Target, a DUF3194 domain-containing protein: MSTSDSTDEQADEPTDEEVVQTAAEAAEGLIFSRYKQSDVRDMDVTVSFEDGVLEVDVYLNAPEQDDGADPDEVADEAARTAREAVDDLFGE

Starting binder, a nanobody (VHH) of 123 residues: EVQLVESGGGLVQPGGSLRLSCAASGFLFDYVFSSWVRQAPGKGLEWVATISFDGKITDYVDSVQGRFTISRDNAKKSLYLQMNSLRAEDTAVYYCARKSPNLLNEEELERKRGQGTLVTVSS

The site on the target is largely helical. One stretch presents the acidic Glu25 and Glu28, the small Ala26 and Gly29, and then Phe32 and Ser33. It continues through a loop at Tyr35 and Lys36 to Gln37 and Ser38, while a separate helical stretch contributes Thr81, Ala85, Asp88 and Leu89. The nanobody meets this surface with all three of its binding loops, CDR1, CDR2 and CDR3.

Residues are numbered sequentially along each chain, without an antibody numbering scheme. All structures and binding effects described here are computed, not measured. Each mutant is made from, and compared with, the best design so far, called the template.

## Mutant 1: position 59

The mutation is aspartate 59 to glutamate, in CDR2, where the aspartate only grazes the target's Lys36. Computed binding goes up, and the mutant becomes the template. Glu59 rests against Lys36 and forms hydrogen bonds to the backbone of target Gln37 and Ser38, as well as to the Ser38 side chain. Since the charge is unchanged, the gain probably comes from the reach of one extra methylene group.

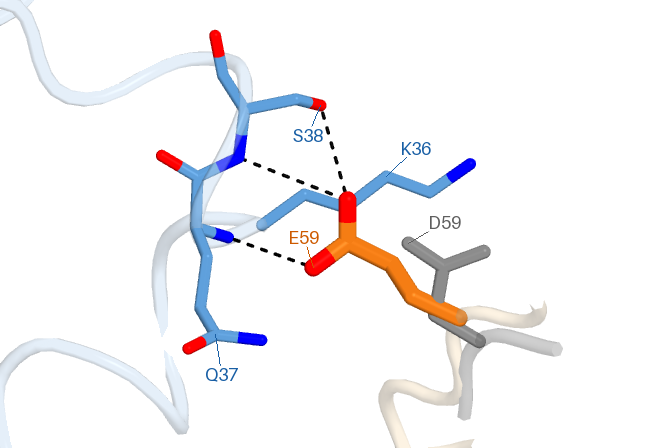
Aspartate 59 to glutamate, with the old side chain in gray, the new one in orange, and target Lys36, Gln37 and Ser38 in blue. In every panel, a dashed line is a polar contact in that particular model; the text counts only contacts that most of the models share.

## Mutant 2: position 99

Changing lysine 99 to tyrosine replaces a CDR3 residue that forms a salt bridge with target Glu28. The modelled interaction gets far weaker, and the template is kept. No reliable binding pose emerges, so the cause is uncertain, although the rigid ring may lack room among its present neighbours.

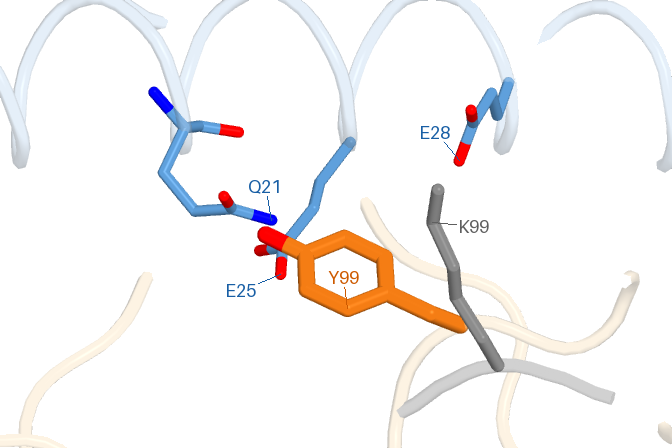
Lysine 99 to tyrosine, overlaid on the template's pose, with target Gln21, Glu25 and Glu28.

## Mutant 3: position 57

This mutant changes isoleucine 57 to glutamine in CDR2. The isoleucine lies along target Ser33, Arg34, Tyr35 and Lys36. The mutant underperforms in silico and is set aside. Gln57 keeps only the contact with Ser33, which suggests that a flexible, polar side chain fits this loop less well than a branched hydrophobic one.

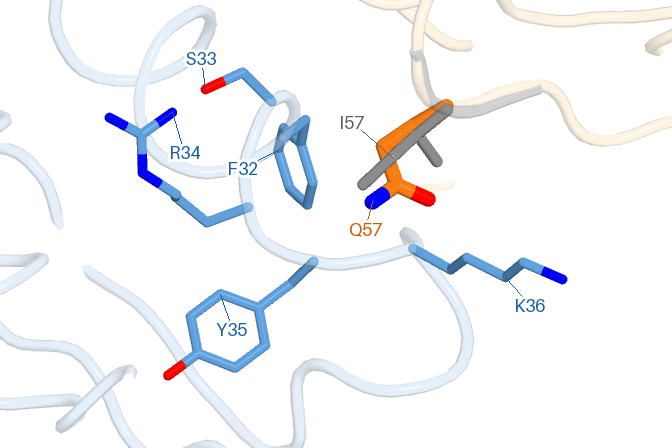
Isoleucine 57 to glutamine, beside the target segment from Phe32 to Lys36.

## Mutant 4: position 33

In CDR1, phenylalanine 33 to threonine removes a ring that sits against target Glu28 and Phe32. The modelled interaction gets stronger, and Thr33 is carried forward. The threonine makes only glancing contact with target Glu28, Gly29 and Phe32, and a hydrogen bond from binder Thr50 to target Gln37 is lost. These contacts do not explain the gain, though relief of crowding is one possibility.

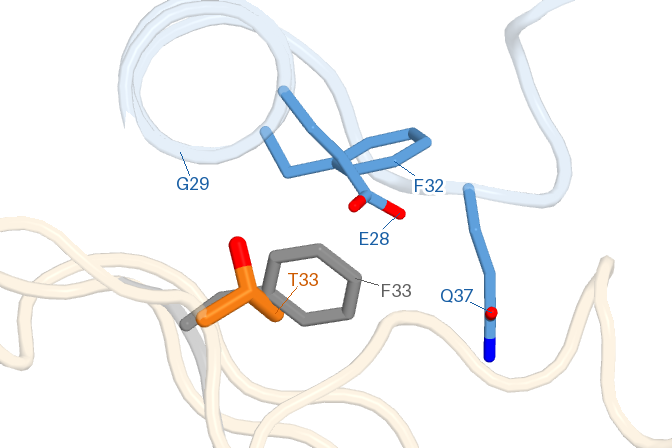
Phenylalanine 33 to threonine, with target Glu28, Gly29, Phe32 and Gln37.

## Mutant 5: position 59

Glutamate 59 to aspartate shortens the CDR2 side chain that contacts target Lys36 and hydrogen-bonds to Gln37 and Ser38. Computed binding goes down, so Glu59 stays. The aspartate merely brushes Lys36 and Ser38 and makes none of the hydrogen bonds. The preference for glutamate thus holds with either residue tried at binder position 33, supporting the idea that length matters here.

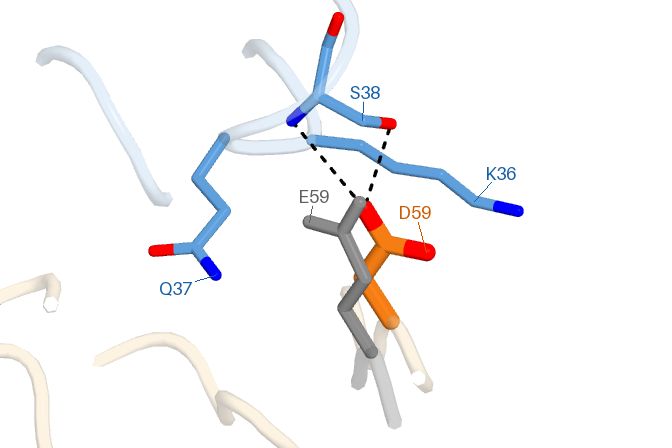
Glutamate 59 to aspartate, near target Lys36, Gln37 and Ser38.

## Mutant 6: position 57

Isoleucine 57 to serine puts a small polar residue where CDR2 covers the target from Ser33 to Lys36. The modelled interaction weakens, and the template retains Ile57. Ser57 gives up that packing and has only a faint contact with target Phe32. Together with the glutamine result, this points to a need for nonpolar bulk.

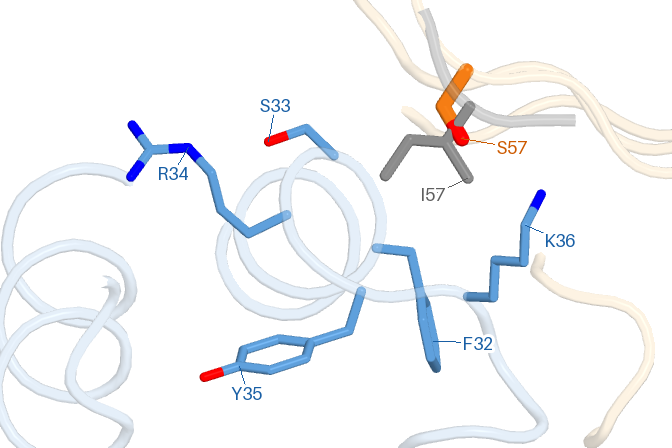
Isoleucine 57 to serine, alongside target residues Phe32 through Lys36.

## Mutant 7: position 100

The mutation is serine 100 to histidine, at a CDR3 position that touches target Phe32 in the template. Computed binding drops sharply, and the mutation is not kept. The mutant cannot be placed on the target with confidence. The imidazole ring may be the wrong shape or polarity for this spot, but there are no contacts to confirm it.

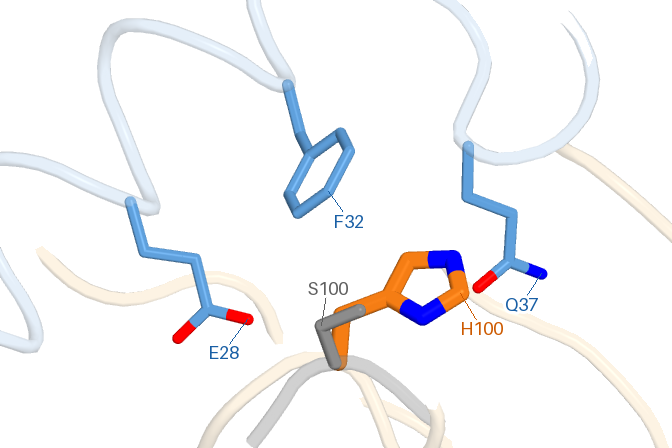
Serine 100 to histidine, superimposed on the template's pose, with target Glu28, Phe32 and Gln37.

## Mutant 8: position 112

Lysine 112 to glutamate reverses the charge of a CDR3 residue that pairs with target Glu25. Computed binding is essentially unchanged, and Lys112 remains. Glu112 sits near the like charge of Glu25 but forms a hydrogen bond with target Gln21. The new bond may offset the lost salt bridge, or the bridge may contribute little, as is common for ion pairs exposed to water.

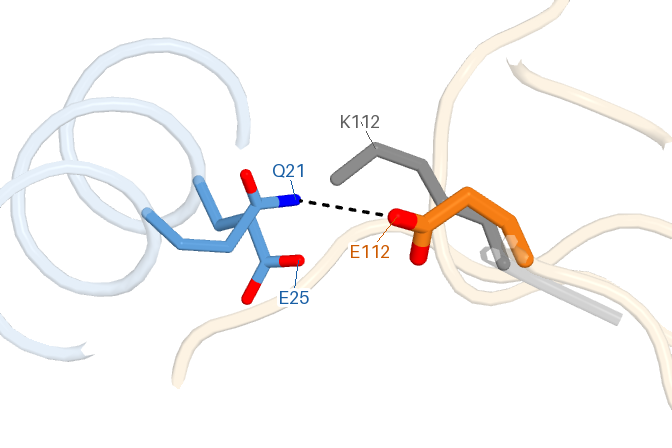
Lysine 112 to glutamate, with target Gln21 and Glu25.

## Mutant 9: position 52

In CDR2, serine 52 to tryptophan replaces a small residue lying against target Ser33. This mutant underperforms by a wide margin in silico, leaving the template as it is. It has no dependable pose. A plausible reading is that the two surfaces approach too closely here to admit an indole ring.

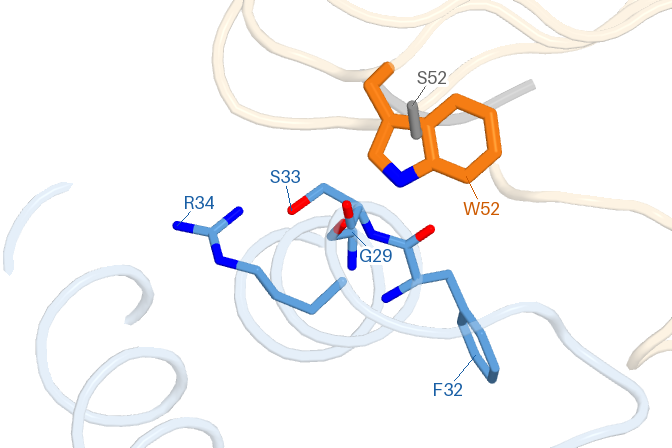
Serine 52 to tryptophan, with target Gly29, Phe32, Ser33 and Arg34.

## Mutant 10: position 100

Serine 100 to isoleucine exchanges the small CDR3 side chain next to target Phe32 for a branched hydrophobic one. The modelled interaction stays about level, and Ser100 is retained. Ile100 contacts both Phe32 and Gln37 on the target, with no evident benefit. Because isoleucine is tolerated, added size alone seems unlikely to explain the histidine result.

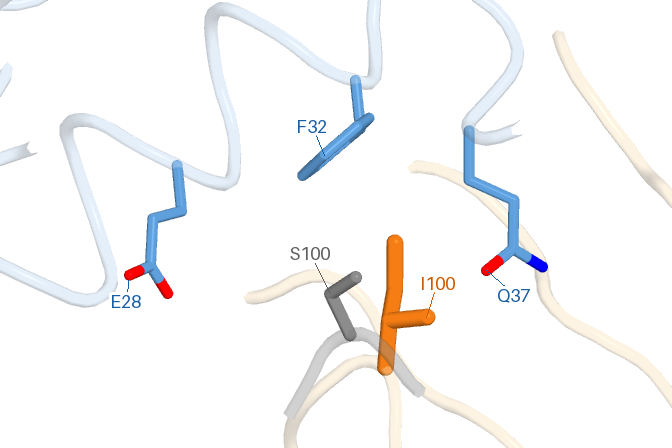
Serine 100 to isoleucine, near target Glu28, Phe32 and Gln37.

## Mutant 11: position 99

Lysine 99 to arginine alters the CDR3 partner in the salt bridge to target Glu28. The mutant performs about as well as the template in silico and is not adopted. Arg99 forms the same bridge, and binder Asn102 gains a contact with target Gln37. The two flexible, positively charged side chains appear interchangeable in this setting.

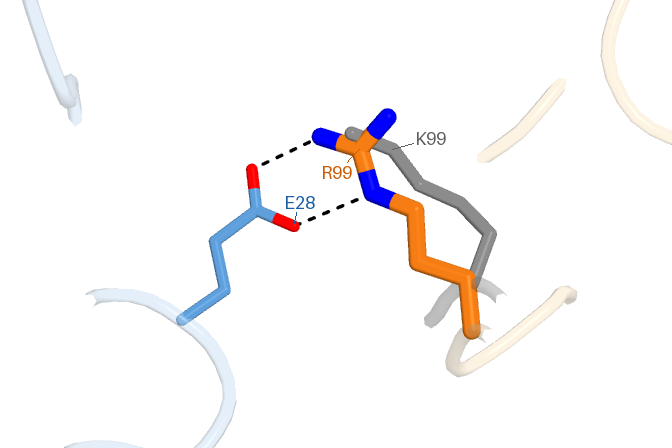
Lysine 99 to arginine, with target Glu28.

## Mutant 12: position 31

This mutant changes tyrosine 31 to histidine in CDR1. The tyrosine spans two helical stretches of the target, touching Ala26, Thr81, Ala85 and Asp88 and hydrogen-bonding to Asp88. Computed binding falls, and Tyr31 is kept. His31 contacts only the two alanines, probably because its smaller ring cannot reach Thr81 and Asp88.

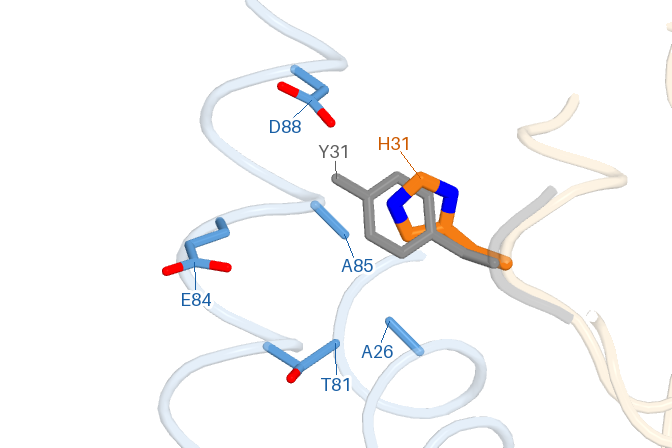
Tyrosine 31 to histidine, among target Ala26, Thr81, Glu84, Ala85 and Asp88.

## Mutant 13: positions 53 and 99

Two mutations come together: phenylalanine 53 to proline in CDR2 and lysine 99 to tyrosine in CDR3. In the template, Phe53 covers target Gly29, Leu30 and Ser33, and Lys99 pairs with target Glu28. The double mutant outperforms the template in silico and replaces it.

Pro53 keeps only the Gly29 contact, while Tyr99 trades the salt bridge for packing against target Glu28, Phe32 and Gln37. Binder Thr33 now settles against Phe32, and binder Thr50 regains its hydrogen bond to Gln37. Tyr99 alone lowers computed binding steeply in mutant 2, where the binder still has Phe33 and Phe53, so the smaller residues at one or both positions may let the ring fit. Neither mutation is tested alone on this template, and the gain cannot be assigned to either.

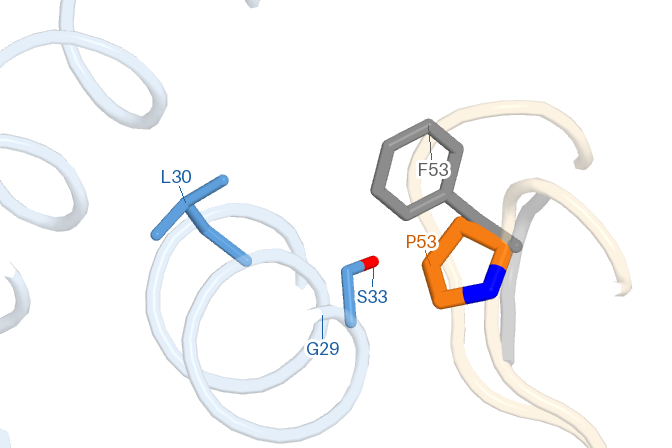
Phenylalanine 53 to proline, with target Gly29, Leu30 and Ser33.

## Mutant 14: position 31

Tyrosine 31 to valine puts a short hydrophobic side chain in place of the CDR1 ring that meets target Ala26, Thr81, Ala85 and Asp88. The modelled interaction gets weaker, and the template stands. Val31 reaches only Ala26, and binder Leu28 loses its contact with target Leu89. Hydrophobic character without the tyrosine's length and hydroxyl is apparently not enough.

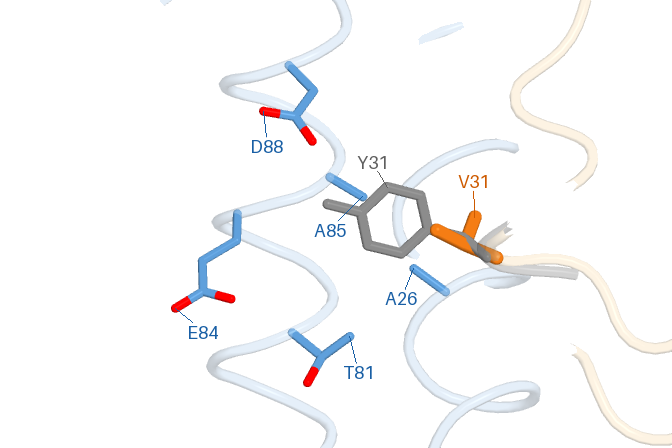
Tyrosine 31 to valine, with target Ala26, Thr81, Glu84, Ala85 and Asp88.

## Mutant 15: positions 54 and 98

This mutant combines aspartate 54 to isoleucine in CDR2 with arginine 98 to lysine in CDR3. Asp54 has only marginal contact with target Ser33, whereas Arg98 lies against target Glu25 and forms a salt bridge with it. Computed binding goes down steeply, and neither mutation is kept. No trustworthy pose is obtained. Lysine may be a poor substitute for arginine's broad guanidinium group, or isoleucine may disturb the CDR2 loop, but the two effects cannot be separated.

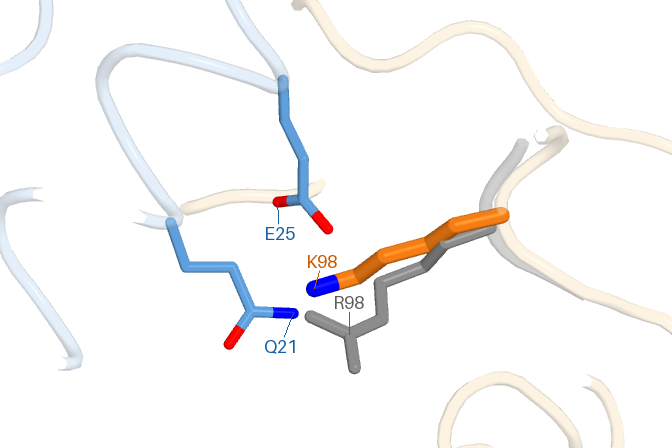
Arginine 98 to lysine, overlaid on the template's pose, with target Gln21 and Glu25.

## Mutant 16: position 31

Tyrosine 31 to arginine brings a positive charge to the CDR1 position that hydrogen-bonds to target Asp88 and touches Ala26, Thr81 and Ala85. In silico the mutant underperforms, so the tyrosine stays. Arg31 forms a salt bridge with Asp88 and keeps both alanine contacts, but it loses Thr81, and binder Leu28 no longer rests on target Leu89. The ion pair seems not to make up for the packing of the aromatic ring.

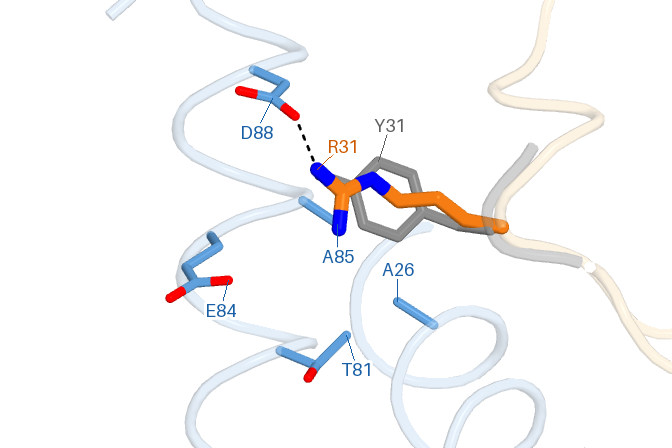
Tyrosine 31 to arginine, near target Ala26, Thr81, Glu84, Ala85 and Asp88.

## Mutant 17: position 31

Tyrosine 31 to lysine substitutes a flexible amine-tipped chain for the CDR1 ring that links target Ala26 with Thr81, Ala85 and Asp88. Computed binding declines, and the template is unchanged. Lys31 contacts only Ala26 and forms no bridge to Asp88, and the contact between binder Leu28 and target Leu89 is again lost. All the substitutions here are consistent with a site that prefers a flat ring ending in a hydrogen-bond donor.

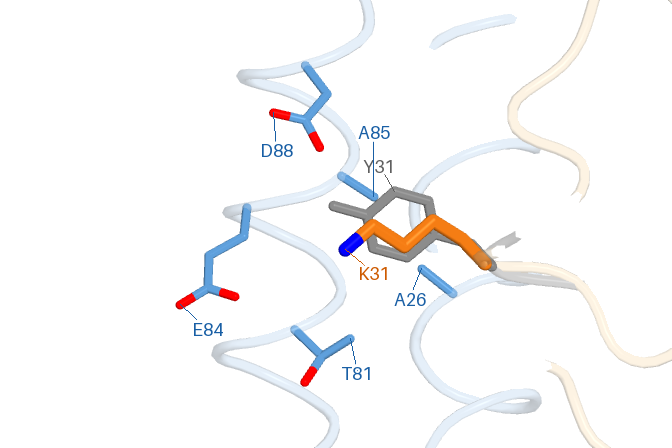
Tyrosine 31 to lysine, beside target Ala26, Thr81, Glu84, Ala85 and Asp88.

## The final design

The best design overall is mutant 13: EVQLVESGGGLVQPGGSLRLSCAASGFLFDYVTSSWVRQAPGKGLEWVATISPDGKITEYVDSVQGRFTISRDNAKKSLYLQMNSLRAEDTAVYYCARYSPNLLNEEELERKRGQGTLVTVSS

It differs from the start by phenylalanine 33 to threonine, phenylalanine 53 to proline, aspartate 59 to glutamate and lysine 99 to tyrosine. Its modelled interaction is far stronger than that of the starting nanobody, and its interface is predicted with confidence.

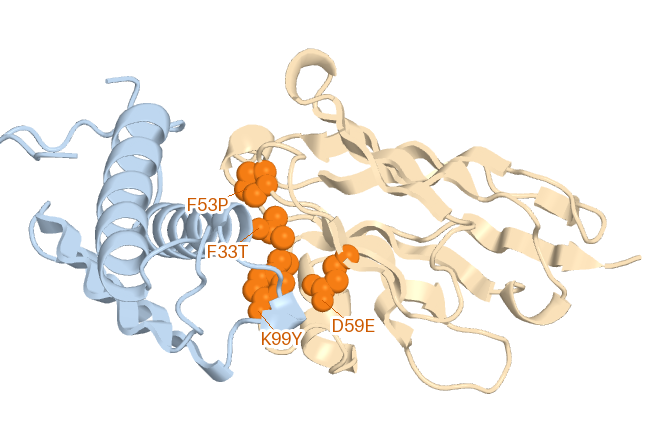
The whole final complex, with the target in pale blue, the binder in pale orange, and the side chains that differ from the start as orange spheres.

## What the target wants from a binder

The predictions favor tyrosine at binder position 31, spanning target Ala26, Thr81 and Ala85 and bonding to Asp88, over histidine, valine, arginine or lysine. Along the target segment from Ser33 to Ser38, they favor a branched hydrophobic residue at 57 over the polar ones tried, and glutamate at 59 over the shorter aspartate.

Around target Gly29 and Phe32, the preferred arrangement combines the binder's compact Thr33 and Pro53 with the aromatic Tyr99. These are best treated as a set, since Tyr99 is strongly disfavored when Phe33 and Phe53 are both present. Binder Arg98 and Lys112 pair with target Glu25. Position 112 tolerates charge reversal, whereas Arg98 and Asp54 are safer left in place because changing them together sharply lowers computed binding.

The predictions also favor serine over tryptophan at binder position 52, and serine or isoleucine over histidine at 100. Overall, they reward side chains whose length and shape suit their surroundings, and an extra contact or salt bridge does not by itself raise computed binding.